# A minibinder against a *Paraburkholderia unamae* protein

The target is a carboxypeptidase-like regulatory domain-containing protein from *Paraburkholderia unamae*, possibly a single domain of it.

Target sequence: MSRTTRFYRSVTAASLFVLAASMHVASAQTTAGLPAVQGQNHVEYVTGGIGHDQALALRDAGHTWPLSLGFFGPQGDYLANVHVEITAANAQKLLQAESTGPYMLVKLQPGAYHVTARYEGNTQQKDITIPQGKNEAVSFRF

The starting binder, 86 residues in four helices: SKAKKFLKEMKKEMSDEELKLALEFMKFIAKNFDDDQPLTPNSLKAYFDVFYKEYSKEKGDSKKKRKLMKKVKKKFLKIFKKVFKQ

A model of the two together, with the target as the first chain:
């Protein structure tokens, strides 16, 4: 179990908040909606999730998008800059995009797909099936 | 405290320009930090890359700014690992 990986989680966060507070930072909390929807090869996608409100929005929206991808490190920590490739079962390339946070949502027709994710030289591939009228959620842990 | 040690190391390792940018990044983290998620070298890289995109959008982008951001990112992560090592 990841007891040693928790070392970074709680202590580090508190220390950075103390540093920020000691610098007398005046900051207005802003809410972020979903990131802008992008398109490639007639495939719509959105990616993001850095920041609490944006992460919540992407997790919630993931229940209505055909494909929801998640990208996490060994401690469940958020990753970004994951290179994603999606091909159809017939080898047609549909999407090549970089994540900008732990989440990527992709609008795909029902069917079978190969999803490849690469993070800092480490590559994983998962074969997925998107059912009619439902969604599929897939996580990559690096 | 580890917070004081972190500040001391930043002042030691960073130029005034680099330190100013690092402090802006720390404001960004404080504003956007998610208590439910671990703050690790990997997640710091993710936070920094989003910070950089927002900073560039607001302040403009140049080769000089890109080099400065890259240096601050590298130094910040190095100091983070040094101060908060396991």
């Amino acid at each position: 179990m990841s007891r040693t990986t928790r070392f970074y989680r709680s202590v580090t966060a508190a220390s950075l908040f103390v540093l920020a507070a000691s610098m007398h930072v005046a900051s207005a909390q802003t809410t972020a909606g979903l990131p802008a929807v992008q398109g490639q090869n007639h495939v719509e996608y959105v990616t993001g999730g850095i920041g609490h409100d944006q992460a919540l929005a992407l997790r919630d929206a993931g229940h209505t998008w055909p494909l929801s991808l998640g990208f996490f490190g060994p401690q469940g920590d958020y990753l970004a800059n994951v290179h994603v490739e999606i091909t159809a079962a017939n080898a047609q390339k549909l999407l090549q995009a970089e994540s900008t946070g732990p989440y990527m949502l992709v609008k795909l027709q029902p069917g079978a797909y190969h999803v490849t994710a690469r993070y800092e030289g480490n590559t994983q591939q998962k074969d997925i099936t998107i059912p009619q009228g439902k969604n599929e959620a897939v996580s990559f842990r690096f | 405290s580890k917070a004081k040690k972190f500040l001391k190391e930043m002042k030691k390792e960073m130029s005034d320009e680099e330190l100013k940018l690092a402090l802006e990044f720390m404001k960004f983290i404080a504003k956007n930090f998610d208590d439910d998620q671990p703050l690790t070298p990997n997640s710091l890289k993710a936070y920094f890359d989003v910070f950089y995109k927002e900073y560039s959008k607001e302040k403009g982008d140049s080769k000089k700014k890109r080099k400065l951001m890259k240096k601050v990112k590298k130094k910040f992560l190095k100091i983070f690992k040094k101060v908060f090592k396991q």

The site combines a hydrophobic target helix around L16 and F17 with a more polar surface that includes target I50–H52, Q75–N81, Y119 and E120. All structures and binding outcomes here are computed predictions, with no experimental measurement behind them. Each design makes substitutions in the running best, initially the starting binder.

## 1. Q37→K and P38→K

In the binder's central loop, Q37 rests against target Y78, and P38 against target Q75, G76 and D77. The predicted binding call for this pair is a loss, so the starting binder stays. No reliable pose emerges. Replacing a rigid proline and placing two positive charges side by side may unsettle the loop.

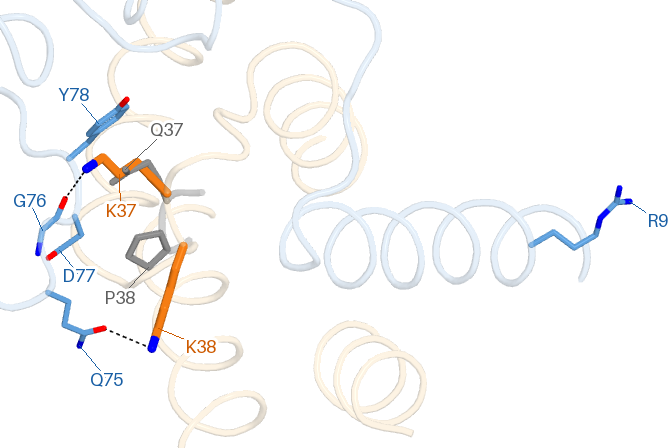
Q37→K and P38→K near target Q75–Y78, with old side chains gray, new ones orange and target residues blue. Dashes in these pictures mark polar contacts in a single prediction; a bond that most other predictions lack is treated as absent in the text.

## 2. M26→Q and D49→S

M26 in binder helix 2 lies against target L16 and L19, while D49 in helix 3 hydrogen-bonds to target N81. With both substitutions applied, predicted binding is greatly enhanced, and this becomes the running best.

S49 keeps the hydrogen bond, Q26 only grazes the target helix, and binder F33 loses target A13. These contacts do not explain the gain. Serine may provide the same bond without the cost of stripping water from a charge, but neither substitution is tested alone.

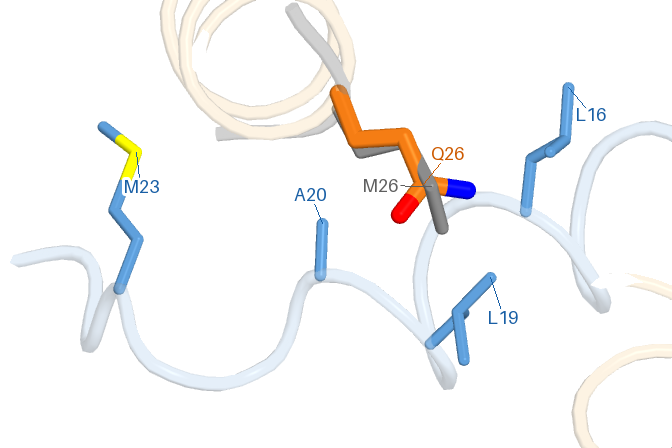
M26→Q beside target L16, L19, A20 and M23.

## 3. D34→H and K45→F

Binder loop residue D34 hydrogen-bonds to target H52 and Y78, and K45 in helix 3 forms a salt bridge with target E120. When it comes to this pair, modelled binding gets much worse, and neither is kept. H34 retains only the bond to H52, and F45 cannot pair with a carboxylate. Either lost polar interaction could contribute.

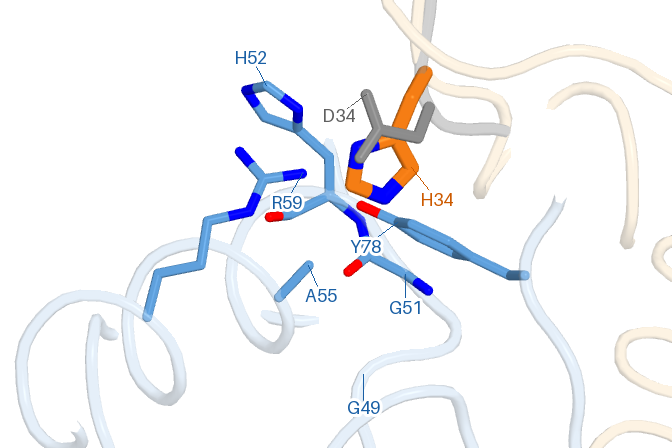
D34→H among target H52, R59 and Y78.

## 4. K2→I and A3→I

In binder helix 1, K2 brushes target S15, and A3 sits against target S15 and L19. The computed call is essentially no change, and the running best stands. The pose shifts, neither isoleucine holds a contact, and binder F6 and F80 leave target L16. This end of helix 1 probably contributes little.

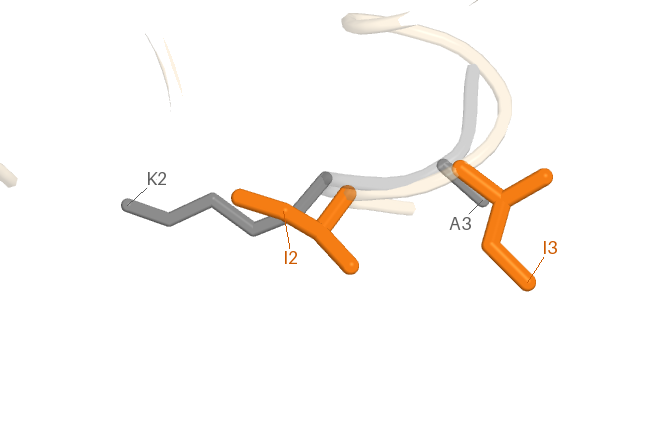
K2→I and A3→I, with the old binder laid onto the new pose.

## 5. F6→Y and F80→L

Binder F6 in helix 1 and F80 in helix 4 both touch target L16. With these substitutions, binding is expected to be reduced, so both are dropped. Neither new residue keeps a contact, and in the shifted pose binder N32 loses its backbone hydrogen bond with target H52. Altered hydrophobic packing may reposition the whole binder.

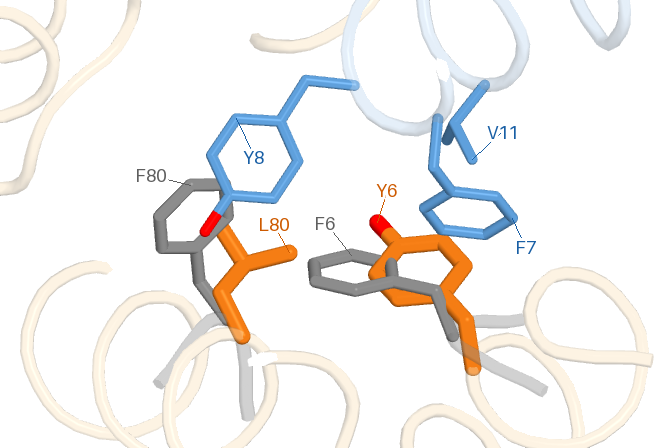
F6→Y and F80→L near target F7, Y8 and V11, with the old binder overlaid on the new pose.

## 6. K2→E and K45→R

Binder K2 lightly touches target S15, and K45 pairs with target E120. Here predicted binding gets worse, and the lysines stay. The binder moves, and neither new side chain finds a lasting partner. Arginine keeps the charge but loses the salt bridge, suggesting that geometry matters too, although E2 could also cause the shift.

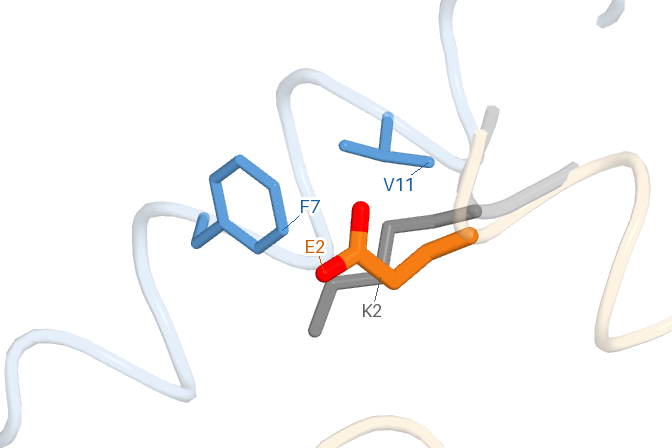
K2→E near target F7 and V11, with the old binder overlaid on the new pose.

## 7. D36→A and Q37→S

In the binder loop, D36 has no stable target contact, and Q37 leans on target Y78. The predicted call is a gain, making this the running best.

The pose adjusts: S37 touches Y78 and hydrogen-bonds to its backbone, while A36 skims target G76 and Y78. Binder Q26 gains target F17, although P38 leaves target Q75 and F80 leaves target L16. Shorter side chains and less negative charge near target D77 may let the loop seat more comfortably.

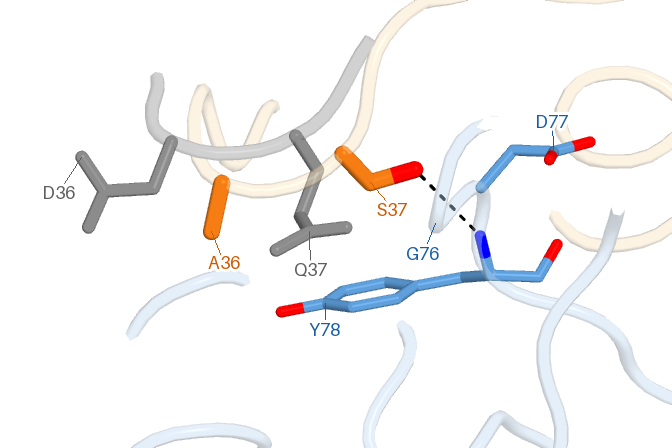
D36→A and Q37→S beside target G76, D77 and Y78.

## 8. F6→N and V50→A

Binder F6 contacts target L16, and V50 in helix 3 contacts target I50. With both applied, computed binding is roughly maintained, and the running best is unchanged. A50 still reaches I50, while N6 only grazes target F17. Neither position appears to need its full bulk.

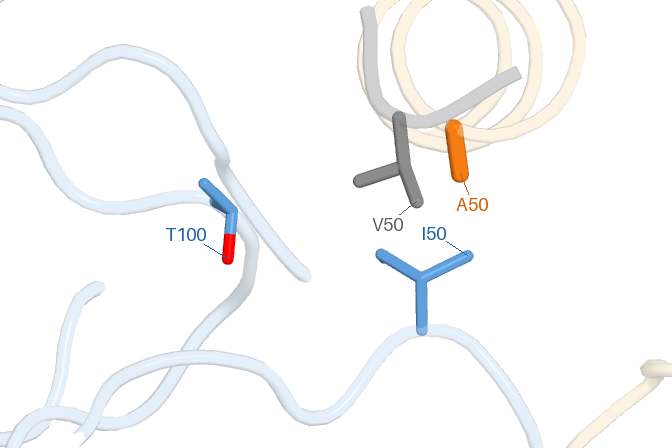
V50→A near target I50 and T100.

## 9. F6→W and F33→L

Binder F6 rests on target L16, and loop residue F33 skims target A14 and H52. For this pair, predicted binding stays about where it was, and neither is adopted. W6 meets target F17, L33 meets target A14 and V18, and binder L39 also gains A14. Extra hydrophobic contact with this helix apparently brings no automatic benefit.

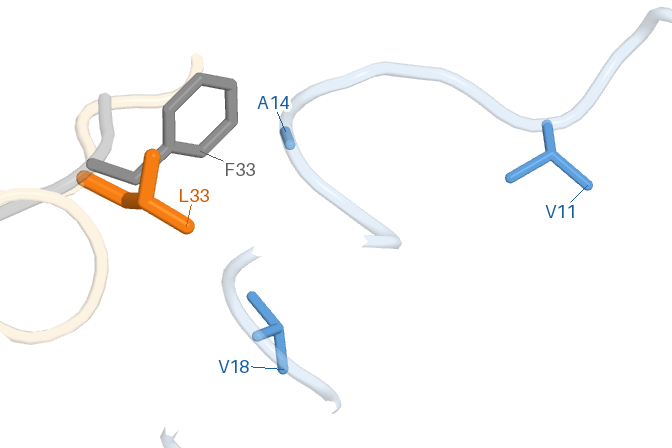
F33→L beside target V11, A14 and V18.

## 10. F6→A and A46→V

Binder F6 touches target L16, while A46 in helix 3 nestles among target I50, L79 and A80. The modelled call is a large loss, and the design is set aside. It has no dependable pose. Since position 6 accepts asparagine and tryptophan in other designs, the likelier cause is branched valine crowding a space that fits alanine.

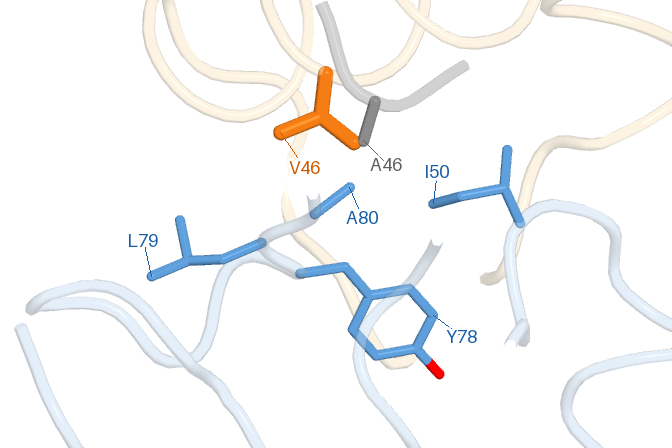
A46→V among target I50, Y78, L79 and A80.

## 11. F33→V and L39→K

In the binder loop, F33 brushes target A14 and H52, and L39 lies against target A13 and F17. With these applied, predicted binding is sharply reduced, and neither is kept. The binder cannot be placed with confidence. Pressing a lysine charge against a nonpolar patch is a plausible cause, though V33 may contribute.

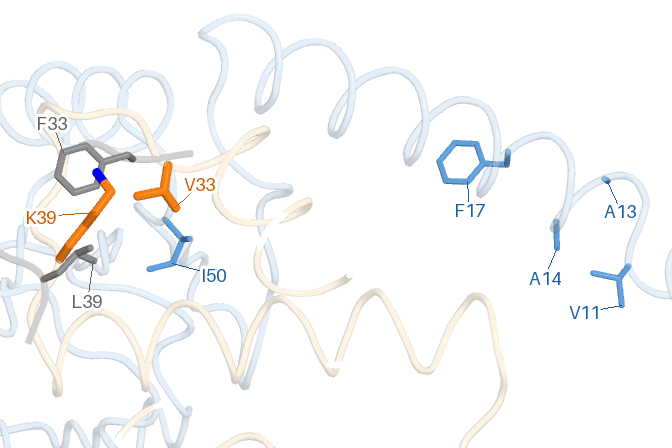
F33→V and L39→K near target A13, A14, F17 and I50.

## 12. A30→F and T40→E

A30 in binder helix 2 just reaches target A21, and loop residue T40 hydrogen-bonds to target D77. Here computed binding gets much worse, so the running best stands.

In the shifted pose, F30 has no steady partner and E40 only grazes target G51 and H52. Binder D34 and N42 lose their hydrogen bonds to target H52 and D77, respectively. Repulsion between glutamate and D77, or the added bulk at position 30, could displace the loop.

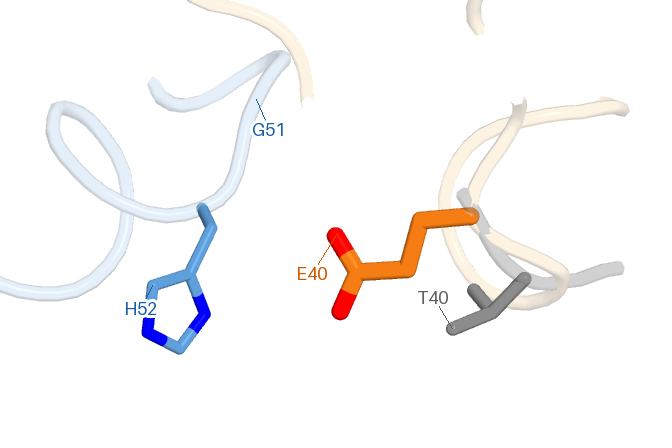
T40→E near target G51 and H52, with the old binder overlaid on the new pose.

## 13. S37→G and K71→E

Binder S37 bonds to the backbone of target Y78, while K71 in helix 4 has no regular target contact. The predicted call is no real change, and neither is carried forward. G37 gives up the bond, but binder D34 gains a salt bridge with target R59, F28 reaches target I50, and P38 regains target Q75. These may compensate, or small size may matter more than the serine hydroxyl.

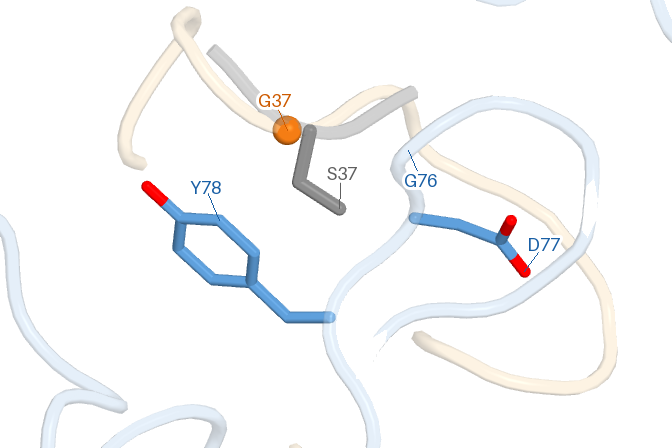
S37→G beside target G76, D77 and Y78.

## 14. F33→L and K45→L

Binder F33 lightly contacts target A14 and H52, and K45 pairs with target E120. With two leucines in place, binding is expected to be reduced, and both are dropped. L33 makes only glancing contacts, and L45 holds none. Because F33→L is tolerated in design 9, the missing salt bridge is the likelier cause.

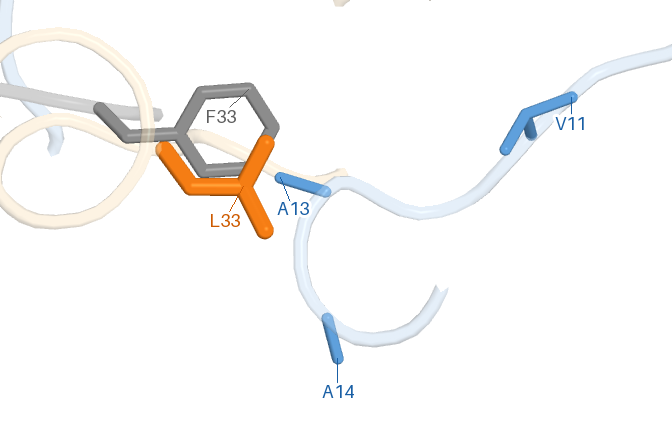
F33→L near target V11, A13 and A14.

## 15. K2→Y and P38→R

Binder K2 now grazes target L16, and P38 rests on target D77. For this pair, modelled binding gets much worse, and neither is kept. Y2 hydrogen-bonds to target R9, and R38 to the backbone of target Q75. However, binder S37 and N42 lose their bonds to target Y78 and D77, respectively. The new contacts may not make up for losing a loop shape that proline supports.

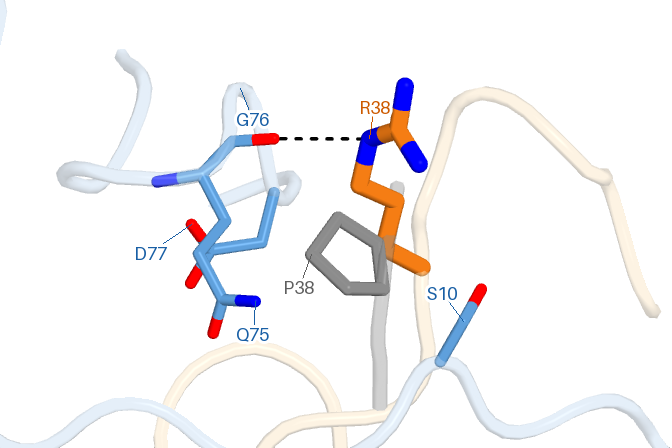
P38→R near target S10, Q75, G76 and D77.

## 16. A30→V and T40→V

Binder A30 skims target A21, and T40 hydrogen-bonds to target D77. With both valines applied, predicted binding is greatly reduced, leaving the running best in place. No trustworthy pose results. Valine resembles threonine in shape but lacks its hydroxyl, which suggests that the D77 bond matters. Both designs that replace T40 also enlarge A30, however, so the effects cannot be separated.

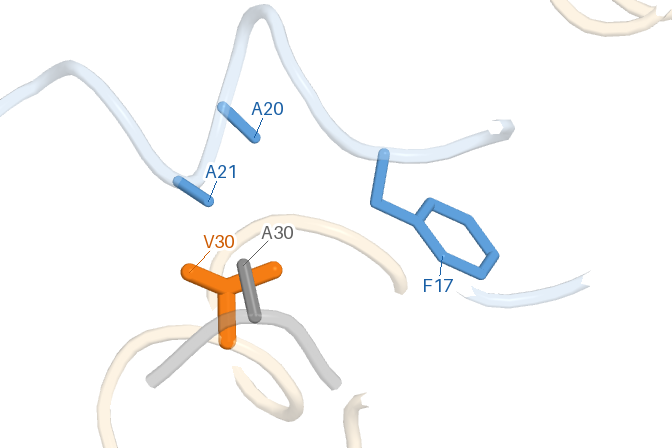
A30→V near target F17, A20 and A21, with the variant laid onto the earlier pose.

## 17. P38→Q and K53→I

Binder P38 sits on target D77, and K53 in helix 3 brushes target T100. Here computed binding gets much worse, and neither is adopted. The pose moves, bringing Q38 against target Y8 and binder L39 and F80 against target V11, while I53 has no stable contact. Losing proline may again free the loop to settle elsewhere.

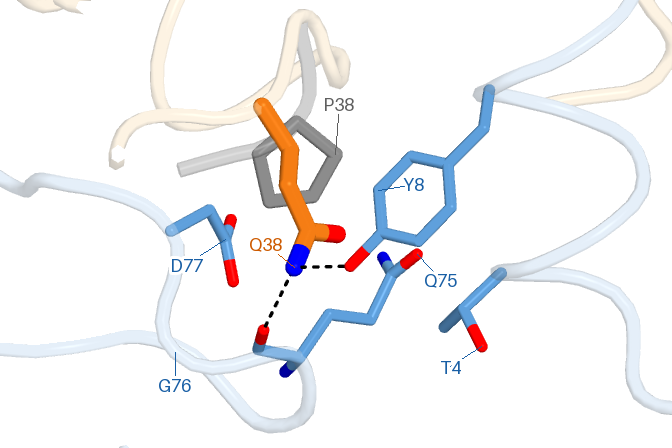
P38→Q near target Y8 and Q75–D77.

## The resulting binder

Design 7 is the overall best, carrying M26→Q, D36→A, Q37→S and D49→S. It is predicted to bind far better than the starting binder, and its interface is modelled with confidence.

Final sequence: SKAKKFLKEMKKEMSDEELKLALEFQKFIAKNFDDASPLTPNSLKAYFSVFYKEYSKEKGDSKKKRKLMKKVKKKFLKIFKKVFKQ

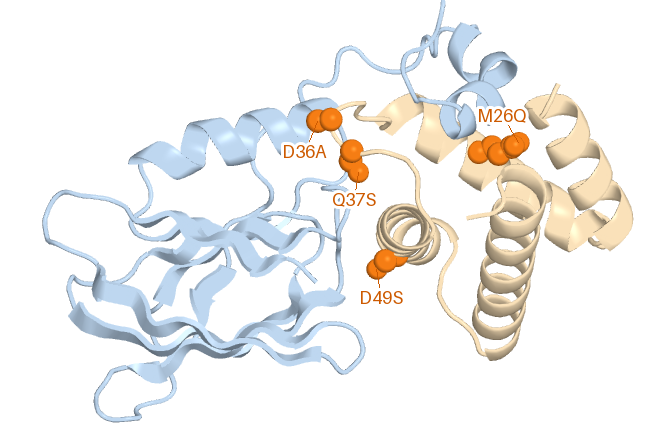
The final complex, with the target pale blue, the binder pale orange and side chains that differ from the start as orange spheres.

## What this target wants from a binder

The predictions favor an interface carried by the binder's central loop and helix 3, though paired substitutions make each residue's role an inference. In the loop, they favor D34 bonding to target H52 and Y78, small residues at 36 and 37, proline at 38, hydrophobic L39 against target A13 and F17, and the T40 hydroxyl beside target D77.

In helix 3, they favor lysine at 45 for target E120 and a small alanine at 46 against target I50, L79 and A80. The best design also has neutral S49 bonding to target N81, and N42, never varied, bonding to target D77 and Y119.

Binder positions 3, 6, 33 and 50 tolerate some changes, without predicted gain. The predictions argue against replacing P38, disrupting the polar contacts of D34, T40 or K45, putting a charge at 39, or adding bulk at 30 or 46.